# Mutating a nanobody against a molybdopterin synthase subunit

The target was a bacterial molybdopterin synthase sulfur carrier subunit.

Target sequence: MKLLYFAIVRERLKRSEEDIDFTGTVAELRKVLIEKYPELEPILQRVKFAVNEEYVEDEYMLRGEERVAIIPPVSGG

Starting nanobody, numbered sequentially rather than by an antibody scheme: QVQLQESGGGLVQPGGSLRLSCAASGFTFDNDYLSWVRQAPGEGREWVSVIDVGTGYSYYVDSVKGRFTIARDNVKNTLYLLMDSLKSDDTAVYYCAKTSYDDDGEPSTYWGQGTQVTVSS

Here is the predicted structure of the unmutated complex.
């Protein structure tokens, strides 16, 4: 699976993409990313995930072969 | 000082096309997170499309995917939204927006003035 990092996530990780070995839901991927990058938790709690240029919900099942974009929020709240 | 100015809106028939422009000043499109946002009368703001300038990756809300294209011109310092196959539901004020983040990851968004798009038979 290839992760595509956008904006602040890309800037903080100093990379635009990363290969990982993962299968499961988007909700589970969010937890894995927070465990891997705990300094980014405030951002990672608020990102949306996209597969094939479409936003996917936390229940979406990832098979491990996708290109998954990690899209931080565009407005504060 | 960051400034964004939209243009290119207007009245168009269903099935028509428009090109919106957003001229930027006070920054260059390097590592910016840029978006087009629309607001219909009495509705909240809806993020239509986003582009990460640093990677060139872009995203669209489902209702416009395949019909709208976000693009940029770094030489002219201009962001574009190319709208095809317009529908009455696309009627809204369209804003260009730039998002930056503080050290805590909190987003701060700069807005343009908006340009009206009206799709009417």
């Amino acid at each position: 699976m290839k992760l595509l990092y956008f904006a602040i996530v890309r800037e903080r990780l100093k990379r635009s993409e990363e290969d990982i070995d993962f299968t499961g839901t988007v909700a589970e991927l969010r937890k894995v990313l927070i465990e891997k990058y705990p300094e980014l938790e405030p951002i990672l709690q608020r990102v949306k995930f996209a597969v094939n240029e479409e936003y996917v919900e936390d229940e979406y099942m990832l098979r491990g072969e996708e290109r998954v974009a990690i899209i931080p929020p565009v407005s504060g709240g | 000082q960051v400034q964004l100015q939209e243009s290119g809106g207007g009245l168009v028939q269903p099935g028509g096309s428009l090109r919106l422009s957003c001229a930027a000043s006070g920054f260059t499109f390097d590592n910016d997170y840029l978006s087009w946002v629309r607001q219909a009368p009495g509705e909240g703001r809806e993020w239509v499309s986003v582009i990460d300038v640093g990677t060139g990756y872009s995203y669209y809300v489902d209702s416009v995917k395949g019909r709208f294209t976000i693009a940029r011109d770094n030489v002219k310092n201009t962001l574009y939204l190319l709208m095809d196959s317009l529908k009455s539901d696309d009627t809204a004020v369209y804003y260009c927006a730039k998002t930056s983040y503080d050290d805590d990851g909190e987003p701060s968004t700069y807005w343009g003035q908006g340009t009206q798009v009206t799709v009417s038979s």

Both the structures and the binding outcomes here were computed, not measured.

## Round 1: Y57M+Y101W+D102Q

The binder's Tyr57, in CDR2, lay against target Leu4 and Phe6. In CDR3, Tyr101 covered target Ala7, Ile8 and Pro72 and hydrogen-bonded to the Pro73 backbone, while Asp102 grazed target Arg12.

After these mutations, the binder was predicted to hold the target more loosely than its parent, the starting design. No reliable pose emerged, so the cause was unclear.

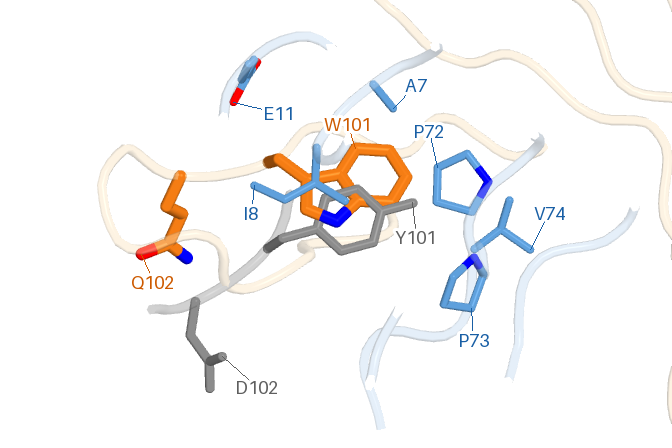
Y101W+D102Q near target Ala7, Ile8 and Pro72, with old side chains gray, new ones orange and target residues blue. Throughout, dashed lines are the polar contacts of just the one model drawn; the discussion ignores those that don't recur across predictions.

## Round 2: V50T+G105P+E106R

The binder's Val50, in CDR2, touched target Val74. In CDR3, Gly105 brushed target Ile43, and Glu106 formed a salt bridge with target Arg46.

Predicted binding deteriorated. The pose was uncertain, but placing one arginine near another may have contributed.

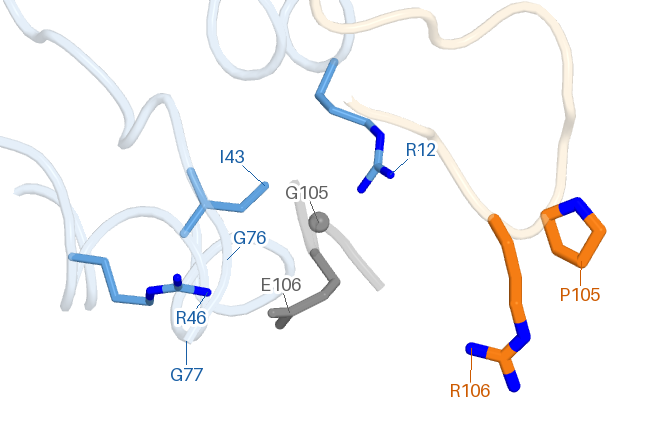
G105P+E106R overlaid on the parent's pose, near target Ile43 and Arg46.

## Round 3: D52M

In CDR2, the binder's Asp52 touched target Phe6, hydrogen-bonded to the Ala7 backbone and formed a salt bridge with Arg10.

Predicted recognition of the target roughly equalled that of the parent, which was kept. Methionine could not be placed reliably, but the tie suggested that aspartate's polar contacts were replaceable.

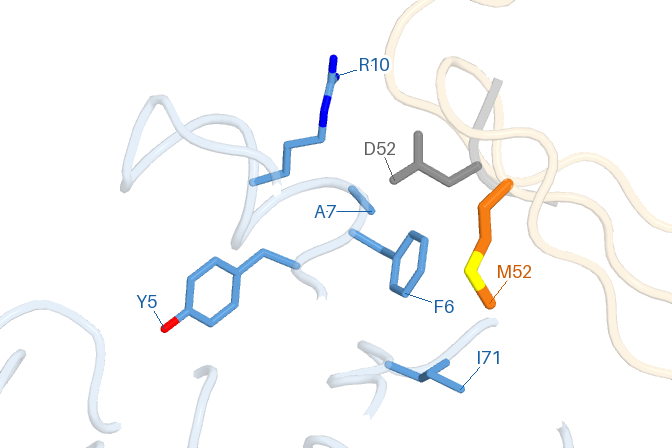
D52M beside target Phe6, Ala7 and Arg10.

## Round 4: T99V

The binder's Thr99, in CDR3, rested on target Val74 and hydrogen-bonded to its backbone.

The variant was predicted to hold on about as tightly as the parent and was not carried forward. Valine kept the packing without the hydrogen bond, and binder Lys65 stopped packing against target Glu54. Valine's similar shape may have been enough here.

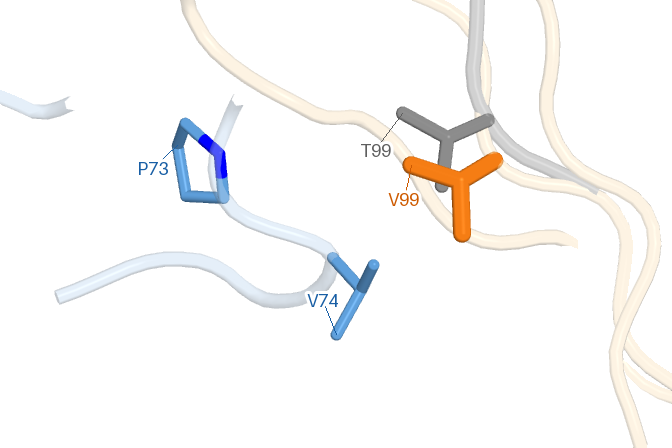
T99V beside target Pro73 and Val74.

## Round 5: D52M+Y101E+D102Y

This round replaced the binder's Asp52, paired with target Arg10, along with Tyr101 over target Ala7, Ile8 and Pro72, and the peripheral Asp102.

Computed binding weakened, with no dependable pose. Since D52M alone had been tolerated, suspicion fell on the CDR3 changes, particularly a charged glutamate facing a nonpolar patch.

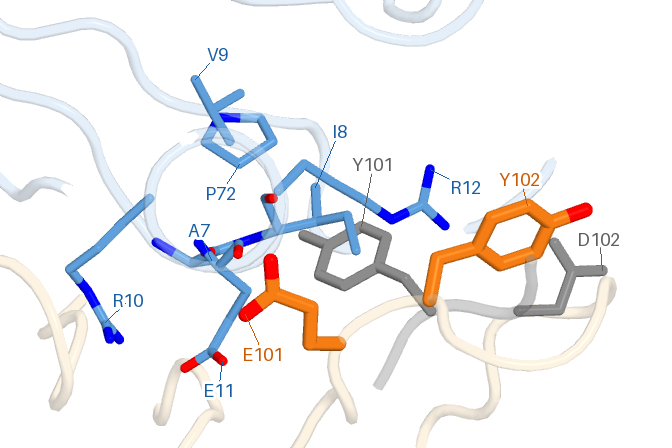
Y101E+D102Y overlaid on the parent's pose, near target Ile8, Arg12 and Pro72.

## Round 6: Y57K+G105L+E106Y

In the parent, Tyr57 covered target Leu4 and Phe6, Gly105 just reached target Ile43, and Glu106 paired with target Arg46.

Modelled recognition was poorer than the parent's. The new contacts were unresolved, though losing either the aromatic packing or the salt bridge could have hurt.

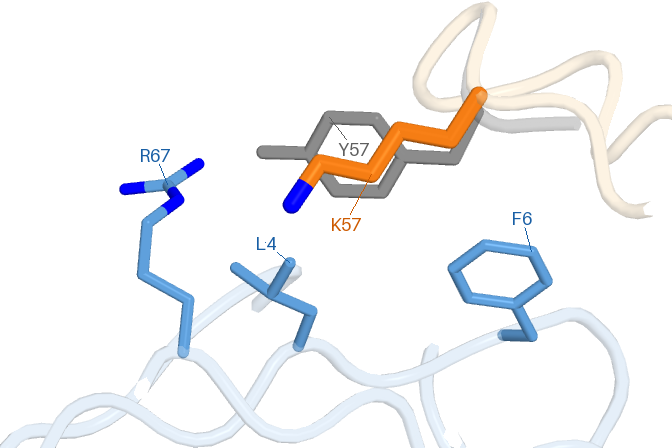
Y57K overlaid on the parent's pose, near target Leu4, Phe6 and Arg67.

## Round 7: Y59G+T99M+G105Y

The binder's Tyr59, in CDR2, spread across target Phe6, Ala50, Glu53, Ala69 and Ile71. Its Thr99 met target Val74, and Gly105 skimmed target Ile43.

The binder's predicted grip was looser than the parent's, and its placement uncertain. Glycine cannot fill the space left by a tyrosine, a plausible cost, although the other mutations may have shared the blame.

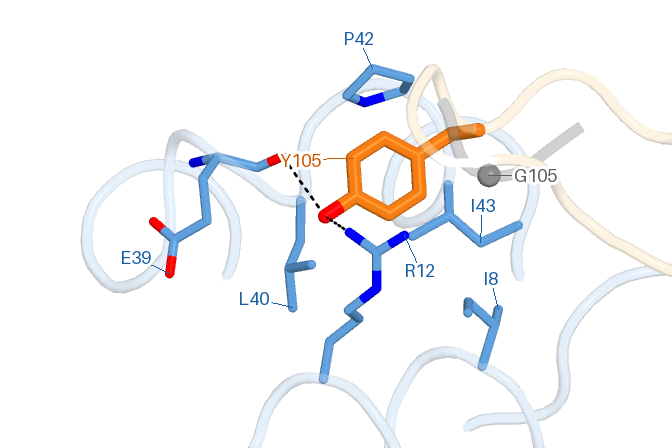
G105Y near target Ile8, Leu40 and Ile43.

## Round 8: P107Q

The binder's Pro107, in CDR3, lay along the target's tail from Pro73 to Gly76.

Predicted binding declined. No trustworthy pose showed why, but proline's rigid ring may have both shaped the loop and given the tail a surface to rest on.

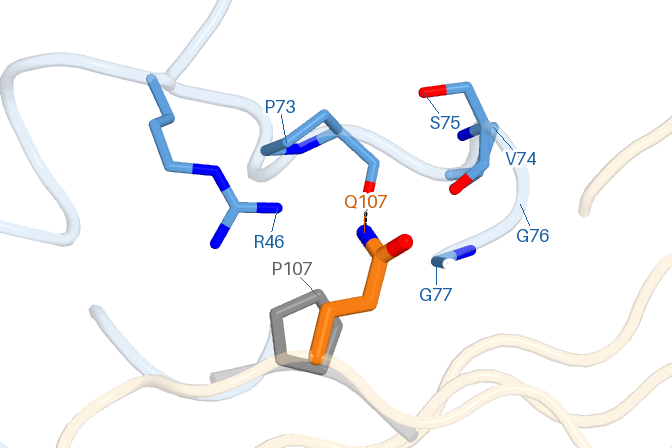
P107Q beside target Arg46 and Pro73 through Gly77.

## Round 9: Y59K

This mutation replaced the binder's Tyr59, whose ring met target Phe6, Ala50, Glu53, Ala69 and Ile71.

Recognition was predicted to be poorer than in the parent. Lysine's position was uncertain, but a flexible, charged chain probably suited this largely nonpolar surface less well, even with target Glu53 nearby.

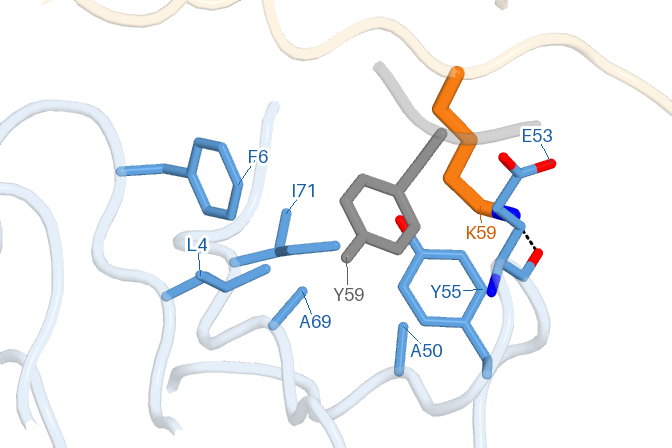
Y59K near target Phe6, Glu53 and Ile71.

## Round 10: N31I

The binder's Asn31, in CDR1, leaned on target Glu11.

The variant was expected to hold the target about as tightly as the parent, which stayed in place. Without a reliable pose, the contacts offered no explanation.

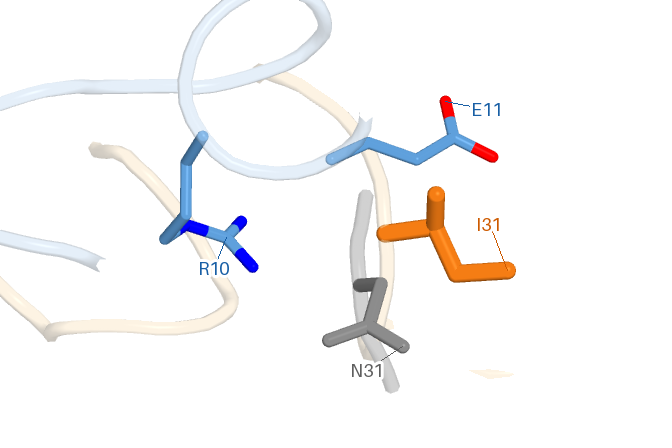
N31I beside target Arg10 and Glu11.

## Round 11: D52W+Y101W+E106W

Tryptophan replaced the binder's Asp52 and Glu106, partners of target Arg10 and Arg46 respectively, and Tyr101, which bonded to the target's Pro73 backbone.

Modelled binding deteriorated, and no clear pose emerged. Crowding and lost polar contacts were both plausible causes.

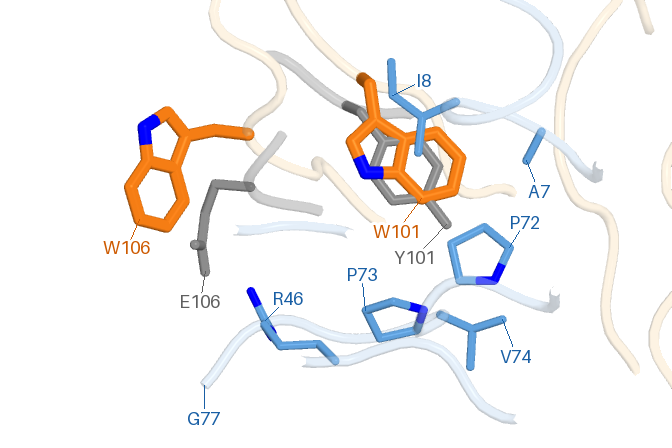
Y101W+E106W overlaid on the parent's pose, near target Ile8, Arg46 and Pro73.

## Round 12: Y57Q

The binder's Tyr57, lying over target Leu4 and Phe6, was changed on its own.

Predicted recognition fell below the parent's. The pose was unreliable, but with the methionine and lysine variants also faring worse in combinations, this patch seemed to favor an aromatic ring.

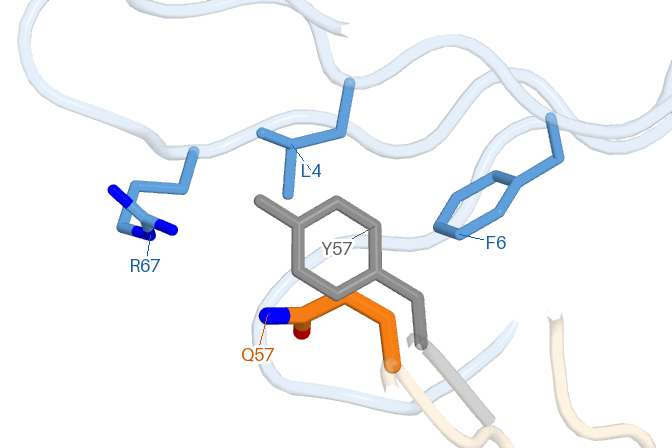
Y57Q near target Leu4, Phe6 and Arg67.

## Round 13: N31Y+V50W+D103S

The binder's Asn31 touched target Glu11, Val50 touched target Val74, and Asp103 in CDR3 made a backbone hydrogen bond to target Arg12.

After these mutations, the binder was predicted to hold on far more tightly, and it became the new parent. Its Tyr31 lay against target Arg10 as well as Glu11. Trp50 covered target Ile71 and Val74 and hydrogen-bonded to target Tyr55, while Ser103 kept the backbone bond. Nearby packing shifted, with binder Trp47 leaving target Val74 and binder Tyr57 trading target Leu4 for Ala69.

The larger rings probably filled space that the smaller side chains had left open, but no mutation was tested alone, so none could take the credit.

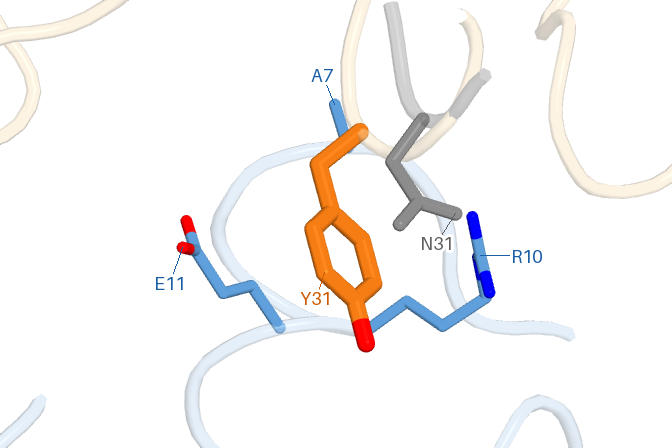
N31Y beside target Ala7, Arg10 and Glu11.

## Round 14: G105W

In the new parent, Gly105 made only glancing contact with target Ile8, Ile43 and Arg46.

Predicted binding improved, and this variant became the parent. Trp105 nestled against target Ile8, Arg12, Leu40, Pro42 and Ile43, with a backbone hydrogen bond to Arg46. Among other shifts, binder Thr109 gained a hydrogen bond to the target's Gly76 backbone.

The broad ring likely buried a mostly hydrophobic patch between the target's helices. Proline, leucine and tyrosine had appeared here only alongside other mutations, which may have masked any benefit.

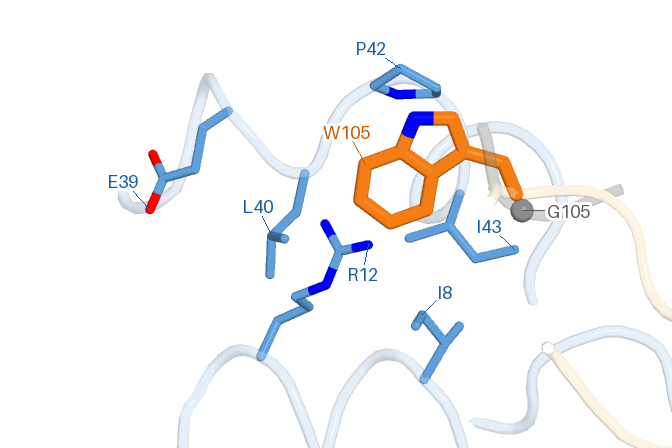
G105W among target Ile8, Arg12, Leu40, Pro42 and Ile43.

## Round 15: Y33I

The binder's Tyr33, in CDR1, contacted target Phe6, Ala7 and Val74 and hydrogen-bonded to the Pro72 backbone.

Predicted recognition was far poorer than in the parent, which was retained. Isoleucine still touched target Ala7 and Val74 but lost Phe6 and the hydrogen bond. The position apparently depended on tyrosine's reach, its hydroxyl group or both.

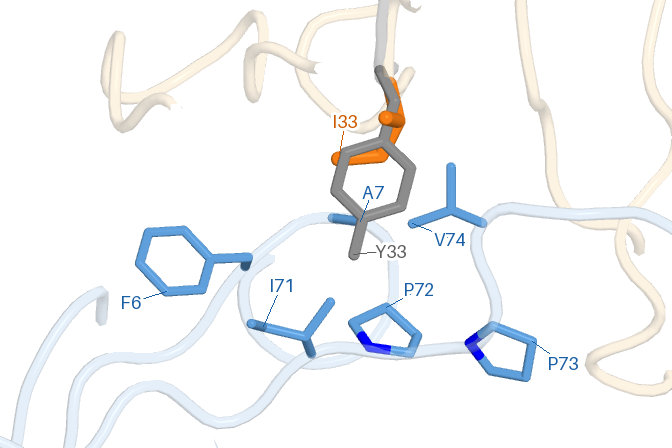
Y33I near target Phe6, Ala7, Pro72 and Val74.

## Round 16: D52F

In this parent, Asp52 simply rested against target Phe6, while binder Asp30 held the salt bridge to target Arg10.

The variant was predicted to hold the target far more loosely and was dropped. Phe52 touched target Phe6 and Ala7, but target Arg10 lost both that salt bridge and its packing with binder Thr55. Flexible methionine had been tolerated in the starting design, so the rigid ring may have disturbed the arrangement around that arginine.

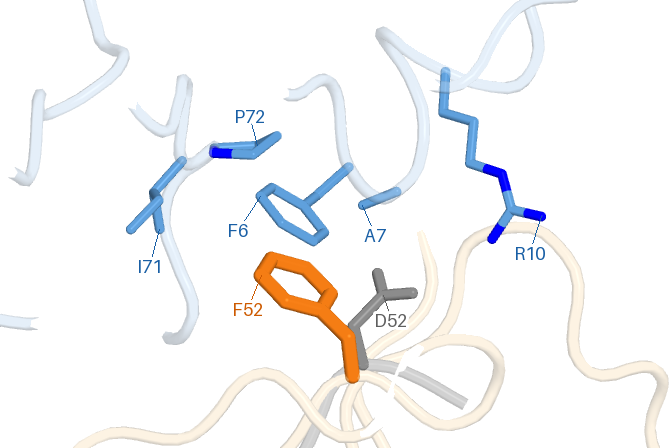
D52F beside target Phe6, Ala7 and Arg10.

## The final design: N31Y+V50W+D103S+G105W

The best design came from round 14, with a confidently modelled interface and far better predicted binding than the start.

Final sequence: QVQLQESGGGLVQPGGSLRLSCAASGFTFDYDYLSWVRQAPGEGREWVSWIDVGTGYSYYVDSVKGRFTIARDNVKNTLYLLMDSLKSDDTAVYYCAKTSYDSDWEPSTYWGQGTQVTVSS

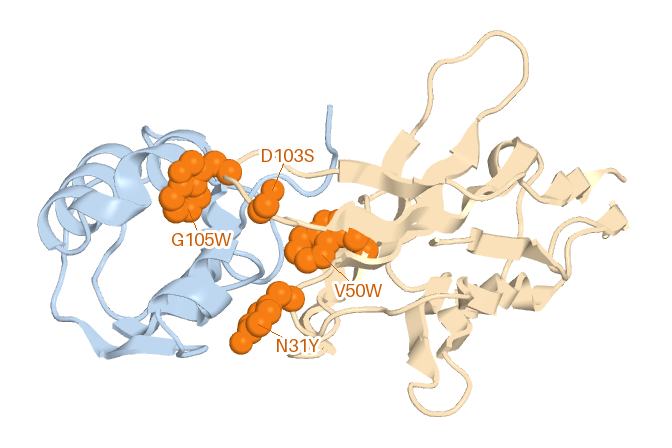
The final complex, with the target pale blue, the binder pale orange and the mutated side chains as orange spheres.

## What this target wants from a binder

The predictions favored aromatic side chains on the target's nonpolar patches. Single mutations supported binder Tyr33 and Tyr57 around target Phe6, Tyr59 nearby, and Trp105 against target Ile8, Leu40 and Ile43. Binder Tyr31 and Trp50 were favored as a set with Ser103.

Along the target's tail, the predictions favored keeping binder Pro107 and accepted threonine or valine at 99. Binder Tyr101 and the salt bridge from Glu106 to target Arg46 also looked worth keeping, though they were changed only in combinations.

The changes to avoid, by these predictions, were swapping interface tyrosines for nonaromatic residues and putting a bulky ring at binder position 52, where a small aspartate seemed to leave room for its neighbors to engage target Arg10.